# Fitting a nanobody to the strands of SecB

A glutamate sits on one strand of the Staphylococcus protein-export chaperone SecB, offering a negative charge beside a patch of tyrosine, leucine and isoleucine. Our starting binder, a 113-residue nanobody, was modelled against both.

Target: MGEVRKDIRFNEPYLKNISFNVNNNFNVEKFEGISEIKLEISKGFEKAFDKENDLKGSSLVSIEIEIGGMEEINPFHIKVEVAAIFEWDNFKPNEVDDYLNINAAAILYSYCRPHISYITSASGLPTYILPFYNFTNNKMNN

Starting nanobody: DVQLQASGGGSVQAGGSLRLSCVASQNISRFYVMGWYRQVPGSQRERVALIFRVGTSYAGSVEGRFTISRDNAKNSIYLQMNNLKPEDSAVYYCRAYSRGDYWGQGTQVTVSS

Predicted structure:
Amino acid sequence: MGEVRKDIRFNEPYLKNISFNVNNNFNVEKFEGISEIKLEISKGFEKAFDKENDLKGSSLVSIEIEIGGMEEINPFHIKVEVAAIFEWDNFKPNEVDDYLNINAAAILYSYCRPHISYITSASGLPTYILPFYNFTNNKMNN
Amino acid sequence: DVQLQASGGGSVQAGGSLRLSCVASQNISRFYVMGWYRQVPGSQRERVALIFRVGTSYAGSVEGRFTISRDNAKNSIYLQMNNLKPEDSAVYYCRAYSRGDYWGQGTQVTVSS
């Protein structure tokens, strides 16, 4: 047994930007339901490794979520951007890339959920709750 | 609030060197990452070099030629740019990240053939 303990941790995610616009052109007769509102996710990270130990490193990870738009079928247009620092020990470089693309993205996505739920519920429009999203897919399933 | 002041830009011939400085208004030990980005007109800002608590990261186009460093006593980071090429010409911006994302004003670097 020579397994070395993997350790990855993150700071409190920072809400970098949130915008919410009620769509005055919204046509309720064309509305197809909350589950049909367009959801787009953009993510990225920048990382560094310790000079003498490439199993140790840090990354700045970000996610941007865009919901709806200004077409008549959308009640609102929302953009949310959240970022956090992740730091690790005993992670192989390829393993950390997988973690950042999947696990870190999912963590930040979940941090966006209460912001979106609160602001939509406060608007008097149907509350939007972020659906489950599988970050292991190359394309979003909806 | 955090203020970042970038300096050290200028004009230099290809193959030359420049050293950029970025002075923070607060103790830089508080930042998780600081770094340099650059931008040419009409393009997005691109990462040049980052310095984290544990290590550094460089864009492939500058690795081996540029070195980022930190001096906590002077609340500064530096970018030593060696063997400069015309494609390194850009406005260079300092960035710092902690509980906020802060950007300095740019400093122009111009590398002539």

All structures here were computed, and the binding outcomes are predictions drawn from them, not measurements. Numbering runs sequentially along each chain, without an antibody scheme.

The glutamate is the target's E46, and the patch comprises its Y14, L60 and I85. The nanobody's CDR2 lay along the target's strands near A48 and S58, while CDR3 reached the patch.

## Trial 1: F to Y at position 52, R to Y at position 53

In CDR2, F52 rested against the target's K47, A48, S58 and S59, while R53 grazed its E87. Making both tyrosine brought a large predicted loss, with no reliable pose. The added hydroxyl may have lacked room, or the charge near E87 may have been missed.

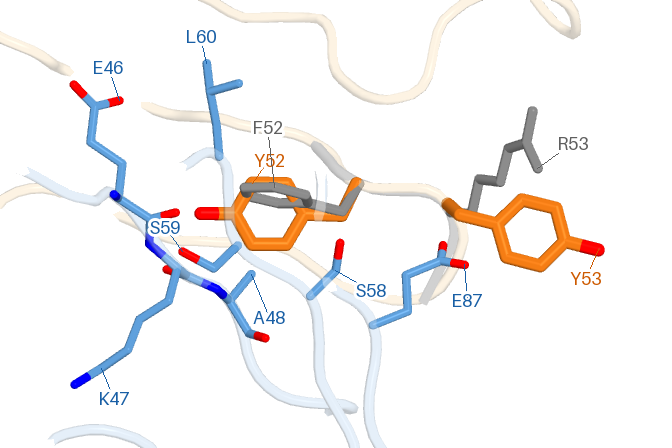
F to Y at 52 and R to Y at 53, laid onto the earlier pose near target A48, S58 and E87, with old side chains gray, new ones orange and target residues blue. Here and below, any dashes link polar atoms that lie close in one sampled model; the description keeps to bonds found in a majority of the models.

## Trial 2: T to N at position 56, Y to R at position 97

T56 in CDR2 brushed the target's A48 and F49. Y97 in CDR3 covered the hydrophobic patch and hydrogen-bonded to the backbone of target A83. The variant was predicted to bind worse, and its placement was uncertain. A charged arginine plausibly suited the oily patch poorly, though either mutation could have been responsible.

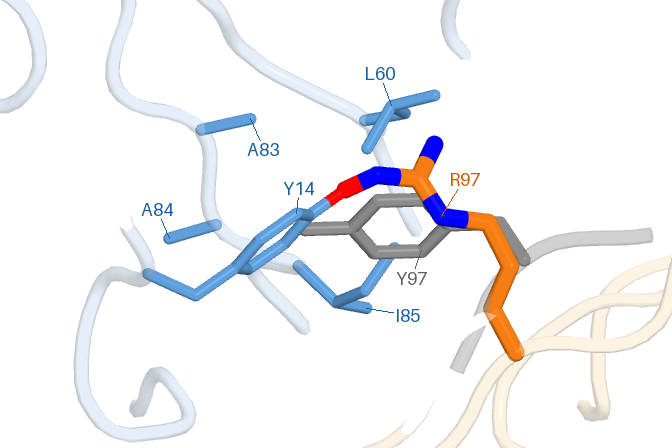
Y to R at 97, with target Y14, L60, A83 and I85.

## Trial 3: G to P at position 55, T to K at position 56

Both CDR2 residues made only light contact with the target's A48 and F49. The modelled interaction got much weaker, and no dependable complex emerged. Proline restricts the backbone where glycine frees it, so the loop may have lost a shape it needed.

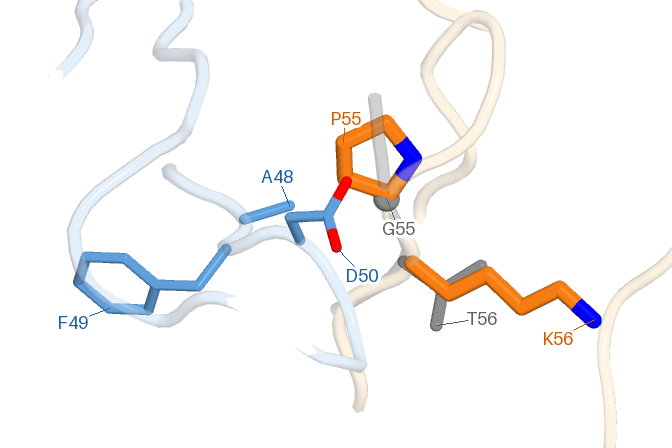
G to P at 55 and T to K at 56, laid onto the earlier pose beside target A48, F49 and D50.

## Trial 4: G to S at position 55, G to S at position 100

G55 skimmed the target's A48 and F49, and G100 in CDR3 skimmed its Y14. Two serines were predicted to diminish binding sharply, leaving the pose unresolved. Such faint contacts do not explain the drop, but either glycine may have allowed a bend that serine resists.

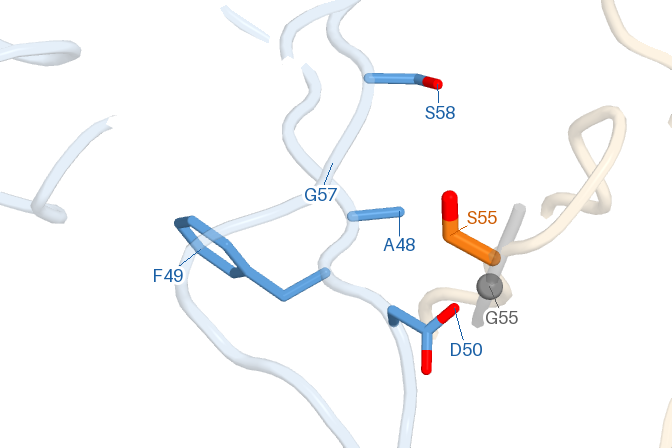
G to S at 55, with target A48, F49, D50 and S58.

## Trial 5: G to S at position 55, R to T at position 95

G55, at the edge of the target's A48 and F49, changed along with R95 in CDR3, whose positive charge lay near the target's equally positive K16. The result was a large predicted loss without a trustworthy pose. Any relief from repulsion was apparently outweighed, and the recurring serine at 55 was a suspect.

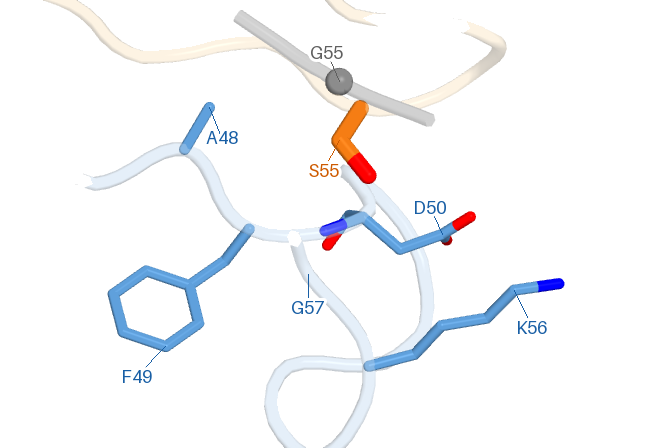
G to S at 55, with target A48, F49, D50 and K56.

## Trial 6: L to N at position 50, Y to L at position 97

L50 in CDR2 leaned on the target's E46, and Y97 spanned its Y14, L60 and I85. This pair was predicted to bind better and became the best design so far.

N50 hydrogen-bonded to E46, giving the carboxylate a polar partner in place of a hydrocarbon. L97 kept contact with Y14 and I85 but lost L60 and the bond to A83. The binder's S57 also bonded to E46, its F52 reached that residue, and its V54 backbone bonded to target S58. Better pairing of the glutamate was a likely contributor, although neither mutation was tested alone.

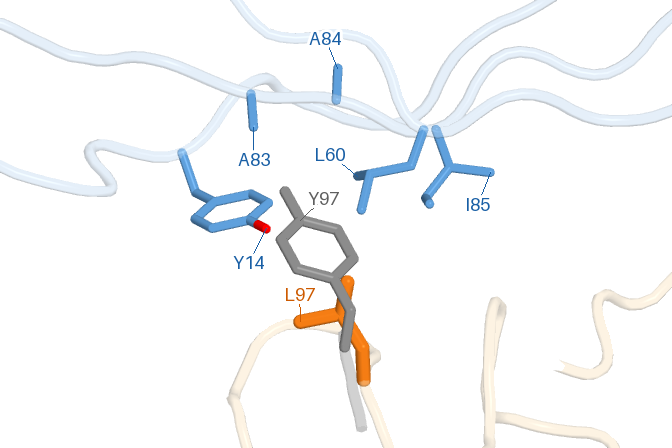
Y to L at 97, with target Y14, L60, A83 and I85.

## Trial 7: F to L at position 52, V to A at position 54

F52 now touched the target's E46, A48, S58, S59 and L60. V54 met its D50, K56 and G57, with a backbone bond to S58. Shrinking both was predicted to diminish binding greatly, and the nanobody found no convincing position. The smaller side chains probably covered too little of the strands.

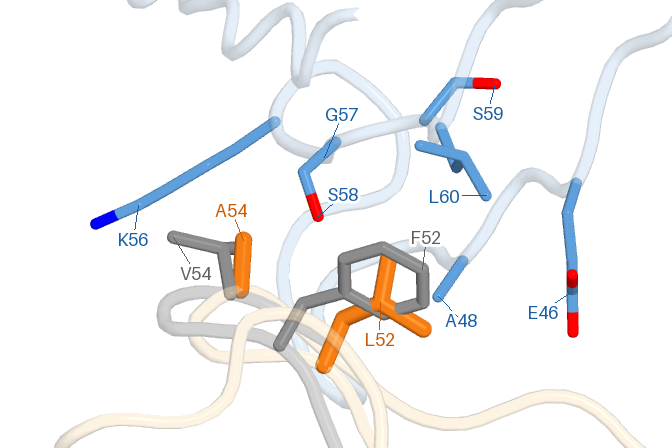
F to L at 52 and V to A at 54, with target E46, A48, K56, S58 and L60.

## Trial 8: F to Y at position 52, G to P at position 55

F52 lay across the target's strands from E46 to L60, while G55 lightly met its A48, F49 and D50. The modelled interaction became far weaker, with no reliable pose. Both mutations had appeared in earlier losses, always with a partner, so the blame could not be divided.

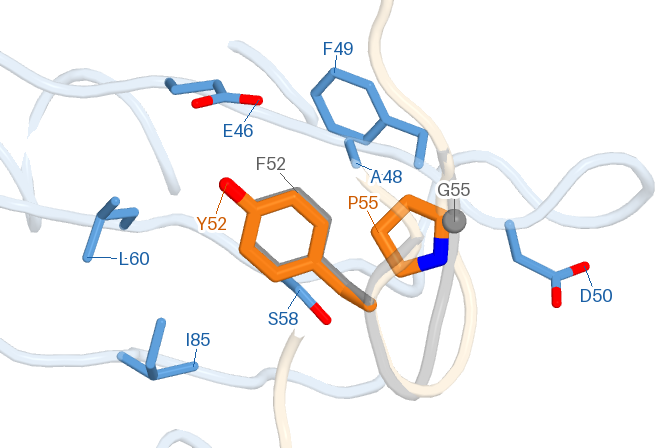
F to Y at 52 and G to P at 55, laid onto the earlier pose near target E46, A48, F49 and L60.

## Trial 9: S to G at position 57, L to I at position 97

S57 in CDR2 hydrogen-bonded to the target's E46, and L97 sat against its Y14 and I85. The outcome was a predicted gain, and both mutations were carried forward.

I97 contacted Y14 and L60, while G57 only grazed the target's K47 and A48. The binder's framework also changed partners: Y37 now touched and hydrogen-bonded to E46, and R47 traded a salt bridge with E46 for a bond to the backbone of K47. F52 lost contact with E46, and V54 with D50. Removing the serine may have made room for this arrangement, though isoleucine could also have helped.

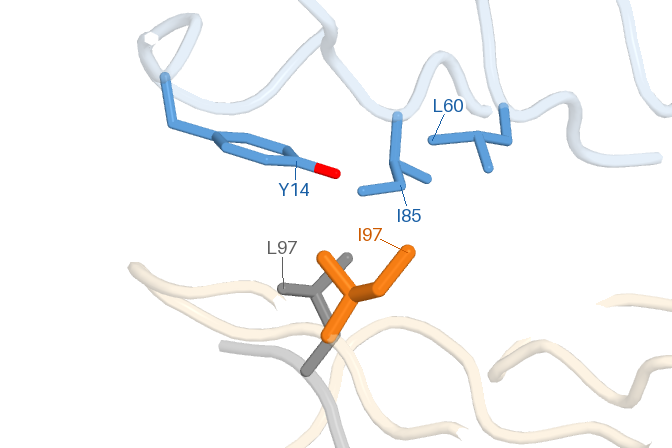
L to I at 97, with target Y14, L60 and I85.

## Trial 10: N to S at position 50, V to L at position 54

N50 bonded to the target's E46. V54 nestled against its K56, G57 and E87, with a backbone bond to S58. The variant was predicted to bind far worse and could not be placed with confidence. Serine may have been too short to reach E46, or leucine too long for its niche.

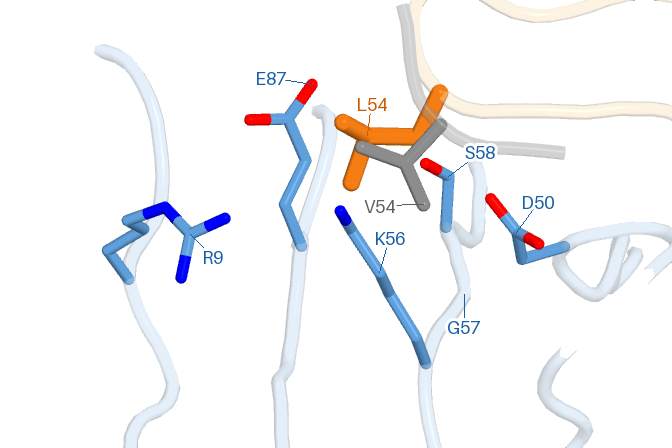
V to L at 54, with target K56, G57, S58 and E87.

## Trial 11: V to L at position 33

V33 in CDR1 touched the target's I85. Leucine alone was predicted to boost binding, making this the best design so far.

L33 still touched I85. The binder's V54 gained a backbone-to-backbone bond with target S58, while I97 lost contact with Y14. The longer side chain may have shifted the nanobody so that CDR2 lined up better with the strand.

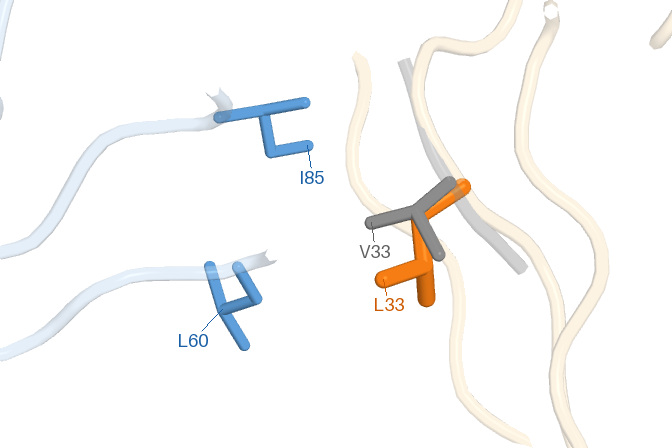
V to L at 33, with target L60 and I85.

## Trial 12: T to N at position 56, G to A at position 57

T56 now shared a backbone hydrogen bond with the target's F49, and G57 brushed its K47 and A48. The modelled interaction got weaker.

N56 lost that bond and only grazed A48, while A57 pressed against E46. Y37 left E46, and R47 returned to its salt bridge. Regained contacts with target D50 and Y14 did not compensate. Even a methyl at 57 may have crowded the glutamate, though the change at 56 offered another explanation.

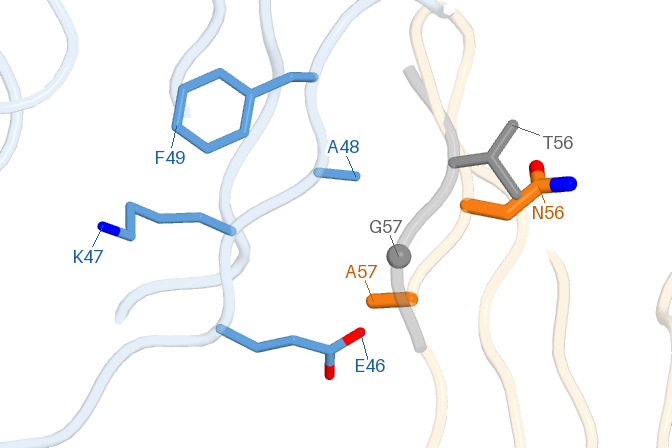
G to A at 57 and T to N at 56, with target E46, K47, A48 and F49.

## Trial 13: G to S at position 57, I to F at position 97

G57 lay lightly beside the target's K47 and A48, and I97 rested on its L60 and I85. A large predicted loss followed.

F97 reached all of Y14, L60 and I85, and S57 again bonded to E46. Once more, Y37 left the glutamate and R47 swapped its backbone bond for the salt bridge. The repeat suggested that a side chain at 57 displaces Y37. Serine had been present in a better-faring design in trial 6, however, so the bulky ring may also have cost something.

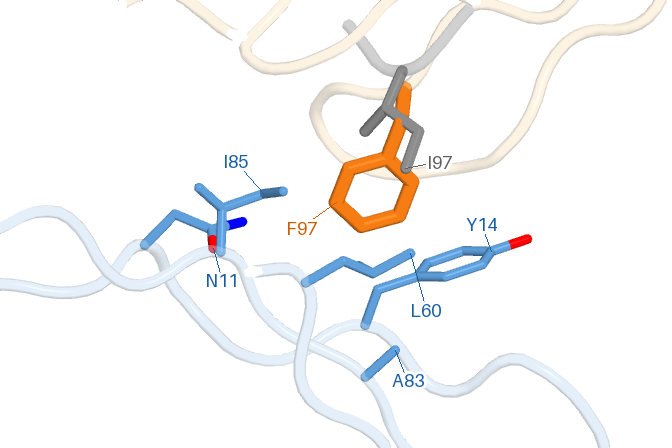
I to F at 97, with target Y14, L60 and I85.

## Trial 14: G to I at position 55

G55 had only glancing contact with the target's A48, F49 and D50. Isoleucine was predicted to bind far worse, with no credible pose. This single mutation showed that the position mattered despite touching so little. A need for glycine's backbone freedom would also fit the losses with serine and proline.

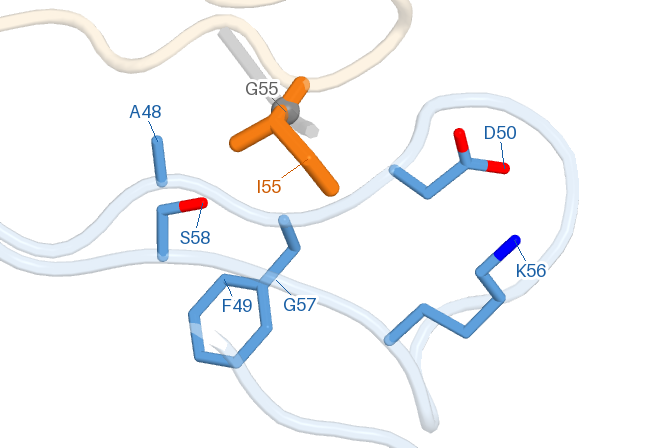
G to I at 55, laid onto the earlier pose near target A48, F49 and D50.

## Trial 15: Y to S at position 32

Y32 in CDR1 contacted the target's N11 and I85. Predicted binding was essentially unchanged, and the mutation was not kept. S32 only brushed I85, suggesting that the ring had contributed little.

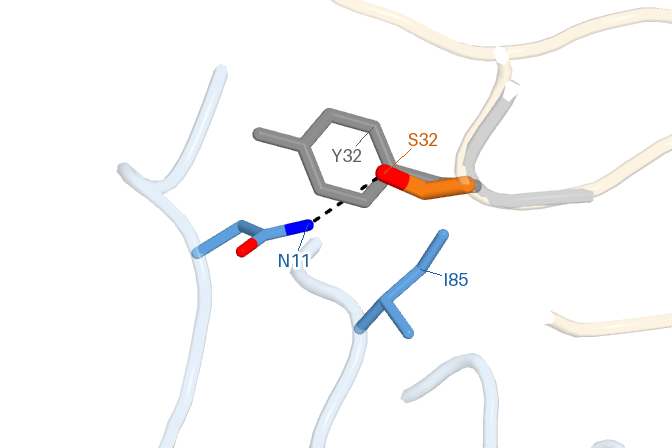
Y to S at 32, with target N11 and I85.

## What this target wants

The best design came from trial 11, carrying L33, N50, G57 and I97. It was predicted to bind far better than the start, with a confidently modelled interface.

Final nanobody: DVQLQASGGGSVQAGGSLRLSCVASQNISRFYLMGWYRQVPGSQRERVANIFRVGTGYAGSVEGRFTISRDNAKNSIYLQMNNLKPEDSAVYYCRAISRGDYWGQGTQVTVSS

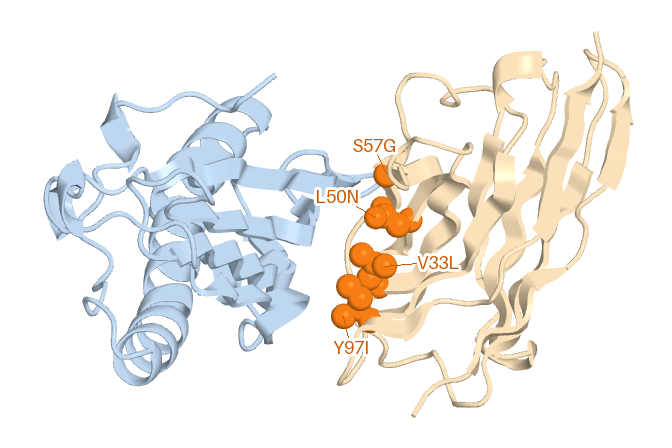
The final complex, with the target pale blue, the binder pale orange and side chains that differ from the start as orange spheres.

The predictions favor hydrogen-bond donors around the target's E46, supplied by the binder's N50 and Y37, with glycine at 57 apparently leaving room. Against the target's L60 and I85, they favor medium aliphatic side chains: leucine at binder position 33 and isoleucine at 97. The binder's D101 hydrogen-bonded to the patch's remaining member, Y14.

Along the strands, they favor keeping CDR2's F52 as a broad hydrophobic contact, V54 and T56 with their backbone bonds to target S58 and F49, and R53 with its salt bridge to target E87. Binder position 32 tolerated a much smaller residue.

The clearest thing to avoid is replacing the binder's G55. Changes at 52 or 54, and arginine or phenylalanine at 97, also accompanied predicted losses, but only in paired mutations, so those warnings are less certain.